User: What is this starting design, and how does it sit on its target?

Target, a DUF1320 domain-containing protein: MNIHYITLLNLSERPGLVELSQLVAQDGEMPVDANLLEVIINGGDVSSWLPDDVINANRAISRINESIADAEAEINGFLRQRGHRLPLVKVPRLLADWARIIVRYKLHRNRVSDEKSDPIVRDYKQVLGFLKLVADGKYSLGIDDALSVAGGVPQQTGPVRIFDMNTLRDFGR

Starting binder, a 65-residue minibinder: SRKKYLVDATVEKYKKDGKDYFTFINIYYDKDDGTYTIYEMTFEKDPDTGRYKAISEKTEKKKAN

Predicted starting complex, target first:
């Protein structure tokens, strides 16, 4: 059974298919039709679409899935460094939010060079900073890791969420 | 209502007998009946027009597990 932090369906809900279609477009290609993406994601009939459009949309889905896999592998590297056993029994919501930010960055990577002027790059670097703190045992996700005694992290009292996305973005100013 | 979700998708671009092809394999989960649908579609490039056309479509349904 495959455990995912973020799915294509999740991304289709936020940031949404319109933004996703724009992020996934490569230079010199026709924009991917967001309606066609929705049809494909939901298993609908594509027979009324031009073959070249169907090919373009499916290739875009492949690029999105590659970015999801890369984002999850990157997160898992930090979790393993901390000593979490994978796959996780329960995926905290914050981890899904971090994966969403990483995927968004990986799809965007060819357009912007400077973190100061691009919130996608800034958000990505903030997430990496928090993942490093997790790996060092300095930040707790608040998940059960009772079997990870040697790599234990001081548990926070109360809700695990010290930061929300607004707080995370504020760090990147 | 009944809803399928794409849970896996692969693409292969390849050449066969001097022609270009794409094959897509999309796997859907139907939460209402707990089945997987494996949808495969293959496209062949027409060397004269440079456009792709669908040349095969295969669908297979499997139970979850």
């Amino acid at each position: 059974m495959n455990i995912h932090y973020i799915t294509l369906l999740n991304l289709s809900e936020r940031p949404g298919l319109v933004e996703l279609s724009q992020l996934v477009a490569q230079d010199g290609e026709m924009p991917v039709d967001a309606n066609l993406l929705e049809v494909i994601i939901n298993g609908g009939d594509v027979s009324s679409w031009l073959p070249d459009d169907v090919i373009n949309a499916n290739r875009a889905i492949s690029r999105i899935n590659e970015s999801i896999a890369d984002a999850e592998a990157e997160i898992n590297g930090f979790l393993r460094q901390r000593g979490h056993r994978l796959p996780l029994v329960k995926v905290p919501r914050l981890l899904a939010d971090w994966a969403r930010i990483i995927v968004r960055y990986k799809l965007h990577r060819n357009r912007v060079s400077d973190e100061k002027s691009d919130p996608i790059v800034r958000d990505y670097k903030q997430v990496l900073g928090f993942l490093k703190l997790v790996a060092d045992g300095k930040y707790s996700l608040g998940i059960d890791d009772a079997l990870s005694v040697a790599g234990g992290v001081p548990q926070q009292t109360g809700p695990v969420r010290i930061f929300d996305m607004n707080t995370l973005r504020d760090f990147g100013r | 209502s009944r809803k399928k979700y794409l849970v896996d998708a692969t693409v292969e671009k390849y050449k066969k007998d001097g022609k270009d092809y794409f094959t897509f394999i999309n796997i859907y989960y139907d939460k209402d009946d707990g089945t997987y649908t494996i949808y495969e579609m293959t496209f062949e490039k027409d060397p004269d027009t440079g456009r792709y056309k669908a040349i095969s479509e295969k669908t297979e349904k499997k139970k979850a597990n």

Advisor: Every structure and outcome here comes from computer prediction, not measurement. The binder lays its strands against a largely helical surface. On strand 1, Tyr5 touches target Leu9, while Leu6 makes a backbone hydrogen bond with target Ile41 and packs against Ile41 and Ile61. Binder Phe22, Phe24, Phe43 and Tyr52 surround target Ile55. Binder Asn26 hydrogen-bonds to target Asn58, and Tyr28 to the backbone of target Ile40. Target Asp52 takes a salt bridge from binder Arg51 and a hydrogen bond from the backbone of binder Tyr52.

User: Is the Phe43Ile variant, on strand 3, worse at binding than the starting design?

Advisor: Yes, it is predicted to be far worse. Phe43 covers target Pro51, Val54 and Ile55, whereas isoleucine reaches only Ile55. The binder shifts, and its Phe22 loses contact too. A branched side chain seems a poor substitute for the flat ring.

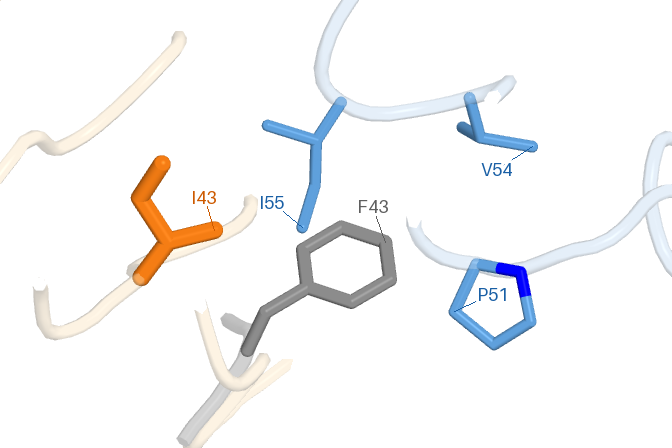
Phe43Ile beside target Pro51, Val54 and Ile55, with the old side chain gray, the new one orange and target residues blue. The close-ups each come from a single predicted structure, whose polar contacts are dashed; a bond that most other predictions lack is treated as absent in the text.

User: Would Phe22Leu, on strand 2, leave it binding any differently?

Advisor: Yes, more weakly in the prediction. Leucine keeps target Ile55 but loses Arg59, and the pose moves. An aromatic face can lie along an arginine, which may help in this design.

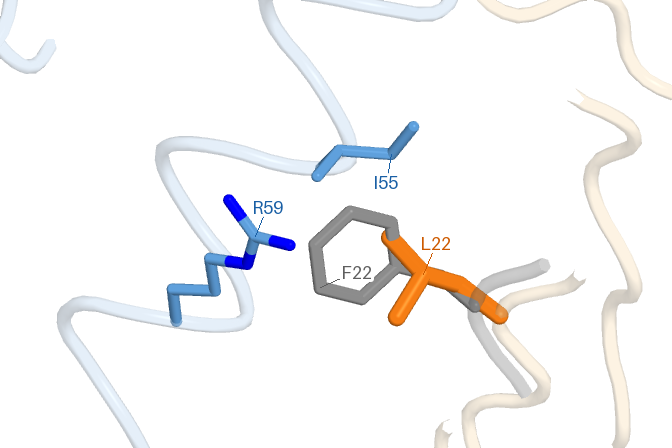
Phe22Leu with target Ile55 and Arg59.

User: Is binding preserved, improved or reduced with Lys3Phe, Phe22Leu and Arg51Val together?

Advisor: Greatly reduced, as modelled. Binder loop position 3 has no lasting contact either way. Leu22 again misses target Arg59, and valine on strand 4 cannot form the salt bridge to target Asp52. The backbone bond to Asp52 also goes. The losses may add up, but their shares are unknown.

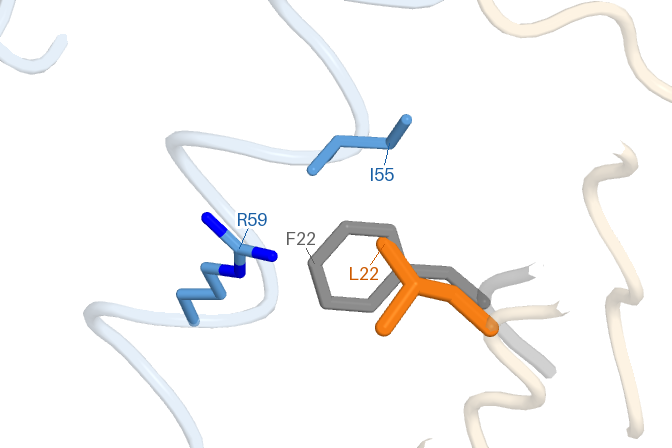
Phe22Leu with target Ile55 and Arg59.

User: Is binding impaired by Thr23Arg, on strand 2?

Advisor: Not at all; it is predicted to be enhanced, and this variant becomes the current lead. Neither side chain holds a target contact. Elsewhere, binder Val11 gains packing on target Ser62, and Tyr28 on target Ile40, so the benefit may be indirect.

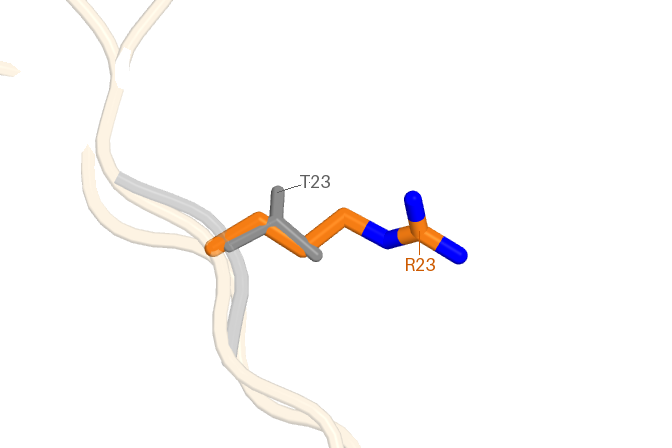
Thr23Arg, with the old binder laid onto the new pose and no target residue close enough to draw.

User: Give a verdict on Ile27Val, also on strand 2: tighter, looser or the same?

Advisor: About the same predicted binding, so the lead stays. Valine, one carbon shorter, gives up a contact with target Met165 that apparently contributes little.

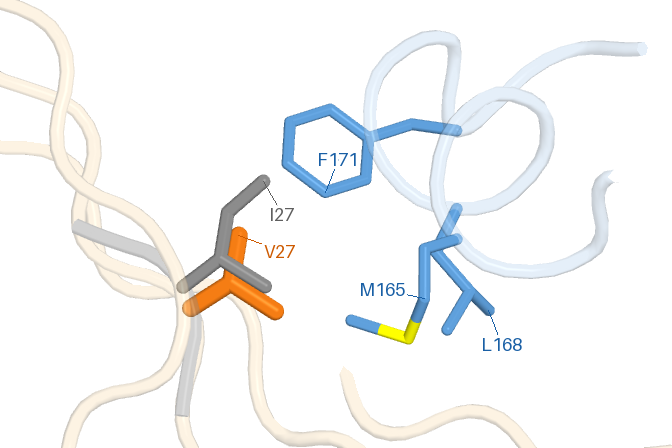
Ile27Val with target Met165, Leu168 and Phe171.

User: Is the Phe43Met variant worse at binding than the current lead?

Advisor: Yes, far worse by prediction. Methionine still touches target Pro51, Val54 and Ile55, though the pose shifts, so the contacts alone don't explain it. Taken with the isoleucine result, it suggests that the rigid ring offers more than hydrophobicity.

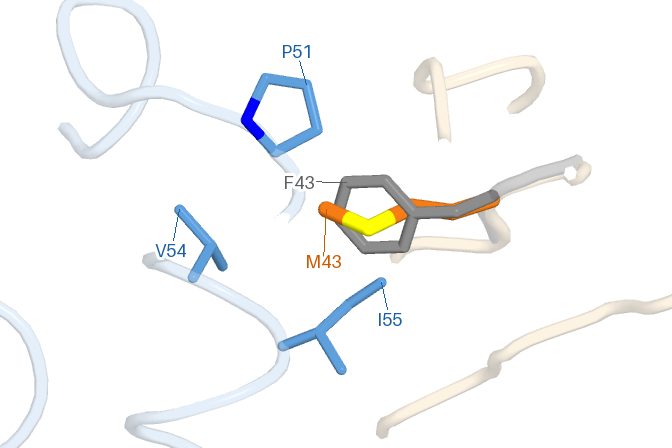
Phe43Met with target Pro51, Val54 and Ile55.

User: Would Ala64Glu, in the binder's tail, make any difference?

Advisor: Essentially none to computed binding. The pose moves, but neither residue settles against the target, so the new charge has no evident partner.

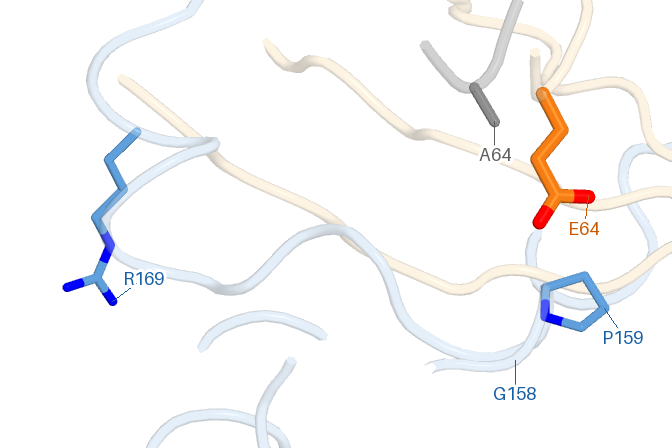
Ala64Glu with target Gly158, Pro159 and Arg169.

User: Is binding preserved, improved or reduced following Arg51Glu?

Advisor: Reduced, in the prediction. In the current lead Arg51 only grazes target Asp52, and glutamate makes no stable contact. The binder shifts, losing its backbone bond to Asp52 and the contacts of its Arg2 with target Leu9 and Asn42. Repulsion between the two acidic groups is a plausible cause.

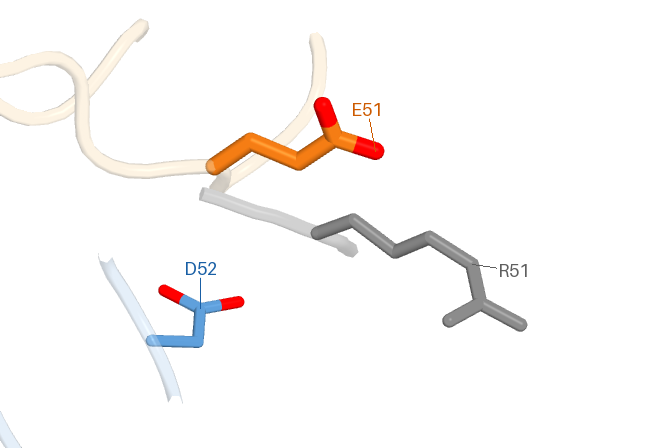
Arg51Glu with target Asp52.

User: Is binding impaired by Lys4Glu and Tyr5Phe on strand 1, plus Ala64Leu?

Advisor: Yes, it is predicted to be impaired. Lys4 rests on target Gly43, while glutamate just brushes target Ile41 and Asn42. Binder Phe5 keeps target Leu9, and Leu64 stays off the interface. The pose shifts and binder Arg2 loses its contacts. The charge reversal is a suspect, but it isn't tested alone.

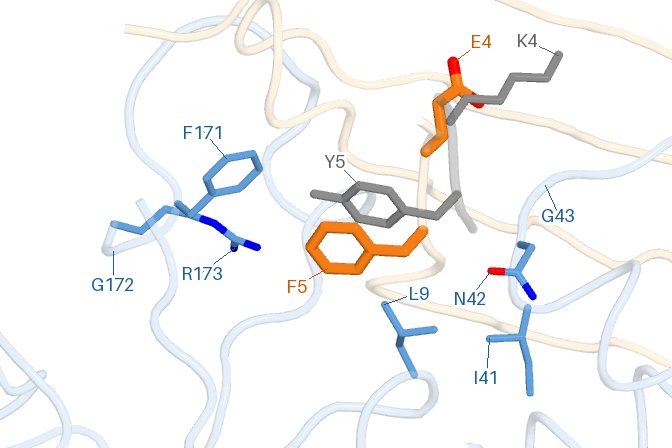
Tyr5Phe and Lys4Glu with target Leu9, Ile41, Asn42 and Gly43.

User: Tighter, looser or the same for Ala9Ile, Thr10Asp and Lys13Asp, all on strand 1?

Advisor: Tighter, as predicted, and all three swaps pass into the current lead. Ala9 hardly reaches target Ile61 and Asn65; the larger isoleucine packs against both and against target Asn58. Asp13 forms a salt bridge with target Arg59, where lysine had no partner. Binder position 10 has no lasting contact either way, and Phe43 leaves target Val54 as the pose adjusts. Better filling and charge pairing are both plausible reasons, though no single swap can take the credit.

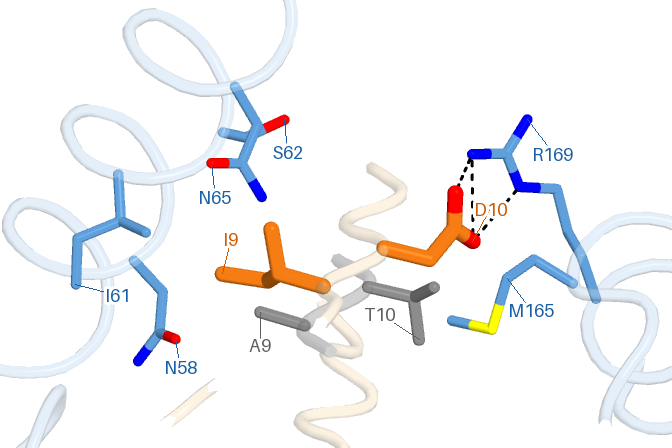
Ala9Ile and Thr10Asp with target Asn58, Ile61, Asn65 and Arg169.

User: Is the Tyr52Arg variant, on strand 4, worse at binding?

Advisor: No, it is predicted to be about equivalent, and the lead stays. Arginine still packs on target Ile55, but loses the backbone bond to target Asp52 and brings positive charge near target Arg59. Binder Asp10 and Ile25 gain contact with target Arg169, while binder Arg23 nears the like-charged target Arg173. Gains and costs may cancel.

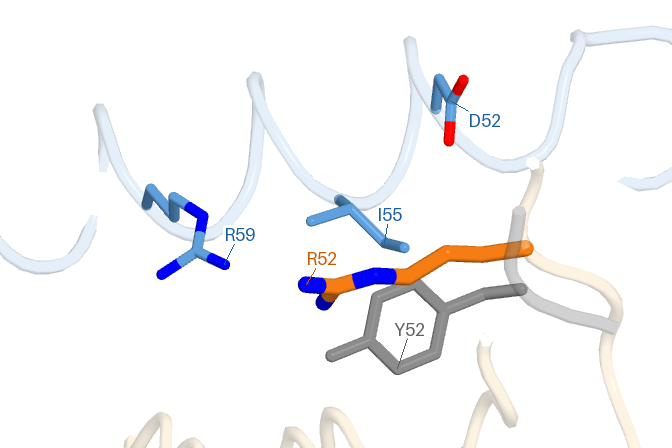
Tyr52Arg with target Asp52, Ile55 and Arg59.

User: Would Val7Ser and Glu12Leu on strand 1, with Tyr52Glu, change binding?

Advisor: Yes, it is predicted to be much weaker, with no reliable placement of the binder. In the lead, Val7 touches target Pro159, Tyr52 touches target Ile55, and Glu12 has no partner. Lost hydrophobic packing or an acid near target Asp52 could be responsible.

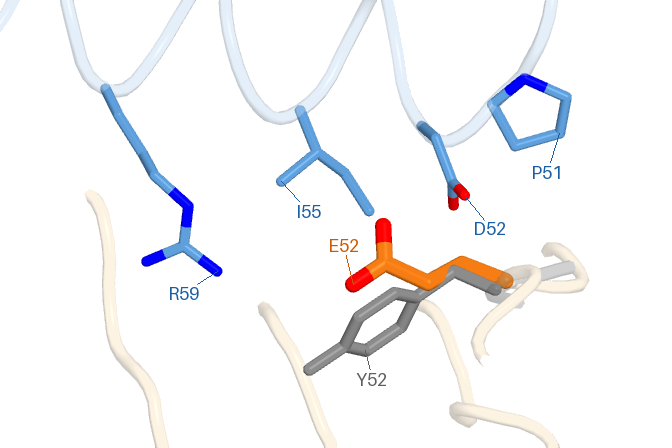
Tyr52Glu with target Pro51, Asp52, Ile55 and Arg59, the variant laid onto the earlier pose.

User: Is binding preserved, improved or reduced with Asp8Tyr on strand 1 and Phe22Thr and Phe24Thr on strand 2?

Advisor: Roughly preserved in the model, so the lead is unchanged. Tyr8 drops a faint contact with target Arg161. Thr22 keeps target Ile55 but loses Arg59, and Thr24 keeps target Asn58 but loses Val54. The binder shifts, and its Val11 moves from target Ser62 to Arg59. The cost of Phe22Leu therefore doesn't mean that a ring is always needed there. Threonine suits strands, and the reworked strand 1 may compensate.

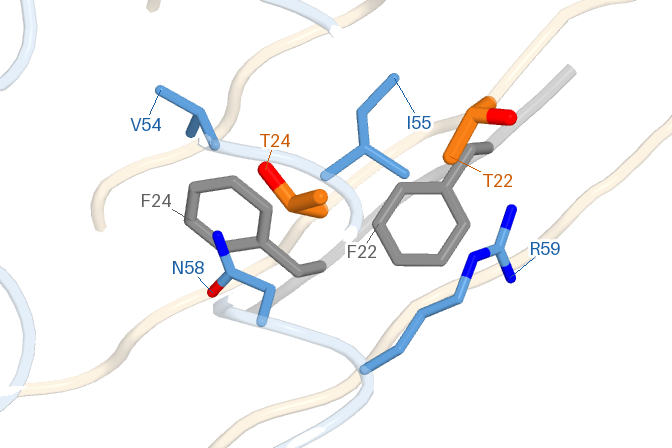
Phe22Thr and Phe24Thr with target Val54, Ile55, Asn58 and Arg59.

User: Is binding impaired by Leu6Phe, Asp13Lys and Asn26Phe?

Advisor: Yes, severely by prediction, and no trustworthy pose emerges. Each swap alters a contact of the lead. A ring at binder position 6 may crowd target Ile41 and Ile61, lysine would repel target Arg59, and phenylalanine's side chain cannot hydrogen-bond to target Asn58. Which matters most is unresolved.

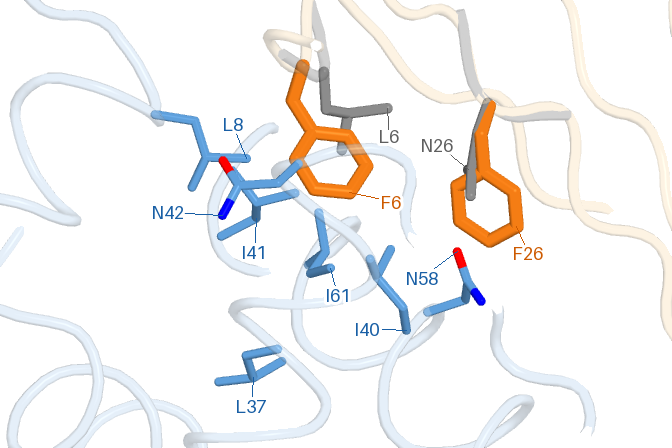
Leu6Phe and Asn26Phe with target Ile40, Ile41, Asn58 and Ile61, the variant laid onto the earlier pose.

User: What is the verdict on Glu12Ile, Arg23Phe and Phe24Leu?

Advisor: Much looser predicted binding, without a dependable pose. Of the original residues, only Phe24 steadily touches the target, at Val54 and Asn58. Since a variant with threonine there holds up, losing the ring is an incomplete explanation. Replacing two charged residues with hydrophobic ones may matter, but the contacts don't settle it.

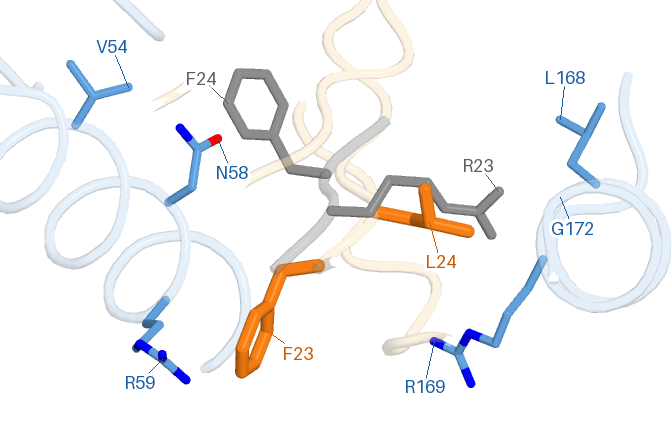
Arg23Phe and Phe24Leu with target Val54, Asn58, Arg59 and Arg169, the variant laid onto the earlier pose.

User: Is Ile27Val worse at binding when made in the current lead?

Advisor: No, it is predicted to be about equivalent. Here neither side chain keeps a target contact, so trimming a carbon seems to matter little.

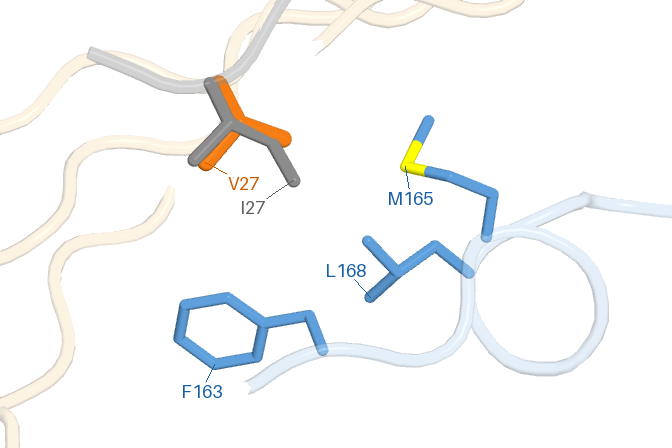
Ile27Val with target Phe163, Met165 and Leu168.

User: Would Asp32Lys, in a binder loop, leave it binding any differently?

Advisor: No, essentially no differently in the prediction. Both residues lie away from the target, which probably explains why reversing the charge is tolerated.

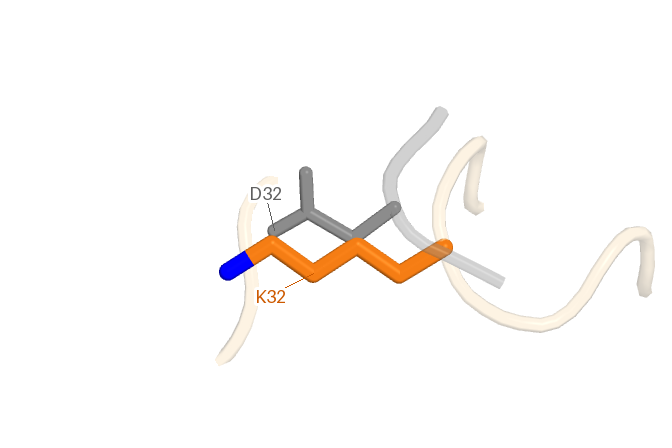
Asp32Lys, with no target residue close enough to draw.

User: Is binding preserved, improved or reduced following Asn26Glu, Ile38Ser and Tyr52Arg?

Advisor: Sharply reduced, as computed, with the binder's position uncertain. Tyr52Arg is tolerated alone, which points to the other swaps or the combination. Glutamate may disrupt the hydrogen bond from binder Asn26 to target Asn58. Ile38, on strand 3, has no target contact, but serine there might weaken the binder's fold.

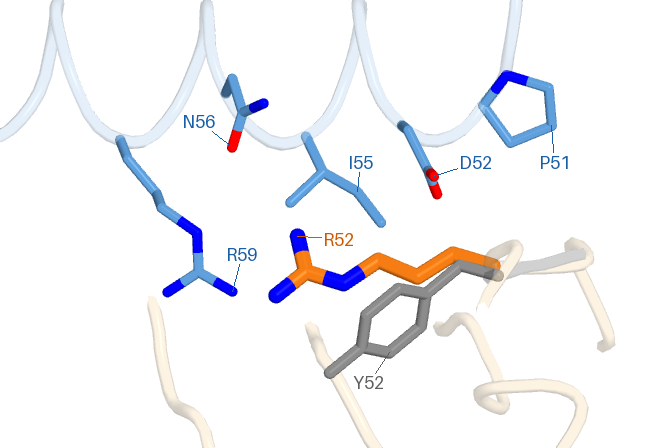
Tyr52Arg with target Asp52, Ile55 and Arg59, the variant laid onto the earlier pose.

User: Is binding impaired by Lys4Leu, Leu6Gly and Val7Gly?

Advisor: Yes, the prediction is heavily impaired binding and no credible pose. In the lead, these strand 1 residues meet target Gly43, Ile41, Ile61 and Pro159. Adjacent glycines remove side-chain packing and make a strand flexible, which could also undo the backbone bond to target Ile41.

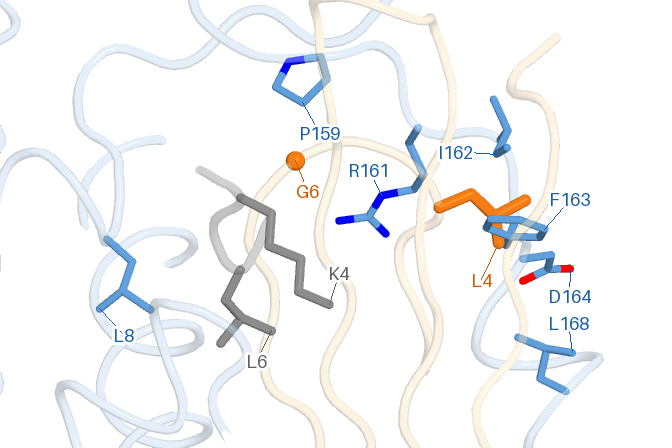
Leu6Gly and Lys4Leu with target Leu8, Pro159, Arg161 and Phe163, the variant laid onto the earlier pose.

User: Which design comes out best overall?

Advisor: The one carrying Thr23Arg, Ala9Ile, Thr10Asp and Lys13Asp. It is predicted to bind better than the start, with a confidently modelled interface.

Final binder: SRKKYLVDIDVEDYKKDGKDYFRFINIYYDKDDGTYTIYEMTFEKDPDTGRYKAISEKTEKKKAN

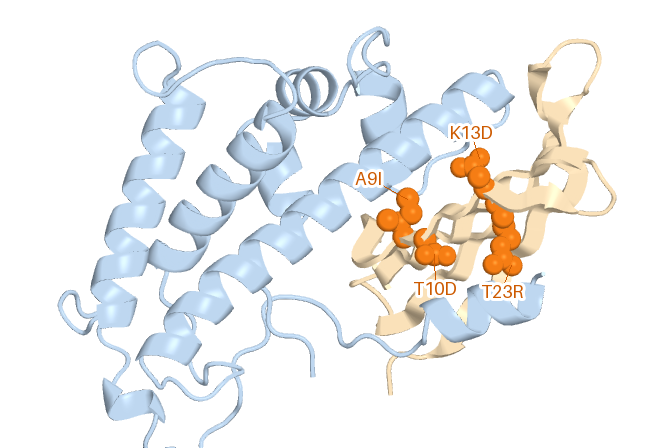
The whole final complex, with the target pale blue, the binder pale orange and side chains that differ from the start as orange spheres.

User: What does this target want from a binder?

Advisor: The predictions favor an aromatic ring at binder position 43, over target Pro51 and Ile55; both isoleucine and methionine fare far worse. They also favor a strand 1 with Leu6 against target Ile41 and Ile61, Val7 on target Pro159, a larger hydrophobic residue such as Ile9 near target Ile61, and an acid at 13 for target Arg59. That evidence comes from grouped swaps. Arg23 is favored despite having no steady contact.

The best model keeps binder Asn26 and Tyr28 as hydrogen-bond partners for target Asn58 and Ile40, and binder Arg51 opposite target Asp52. Binder positions 22, 24 and 52 add packing but accept some substitutions, depending on context, while 27, 32 and 64 tolerate the single swaps tried.

The predictions argue against an acid at binder position 51 and, less certainly, against glycines in strand 1, extra bulk at 6 or replacing Asn26.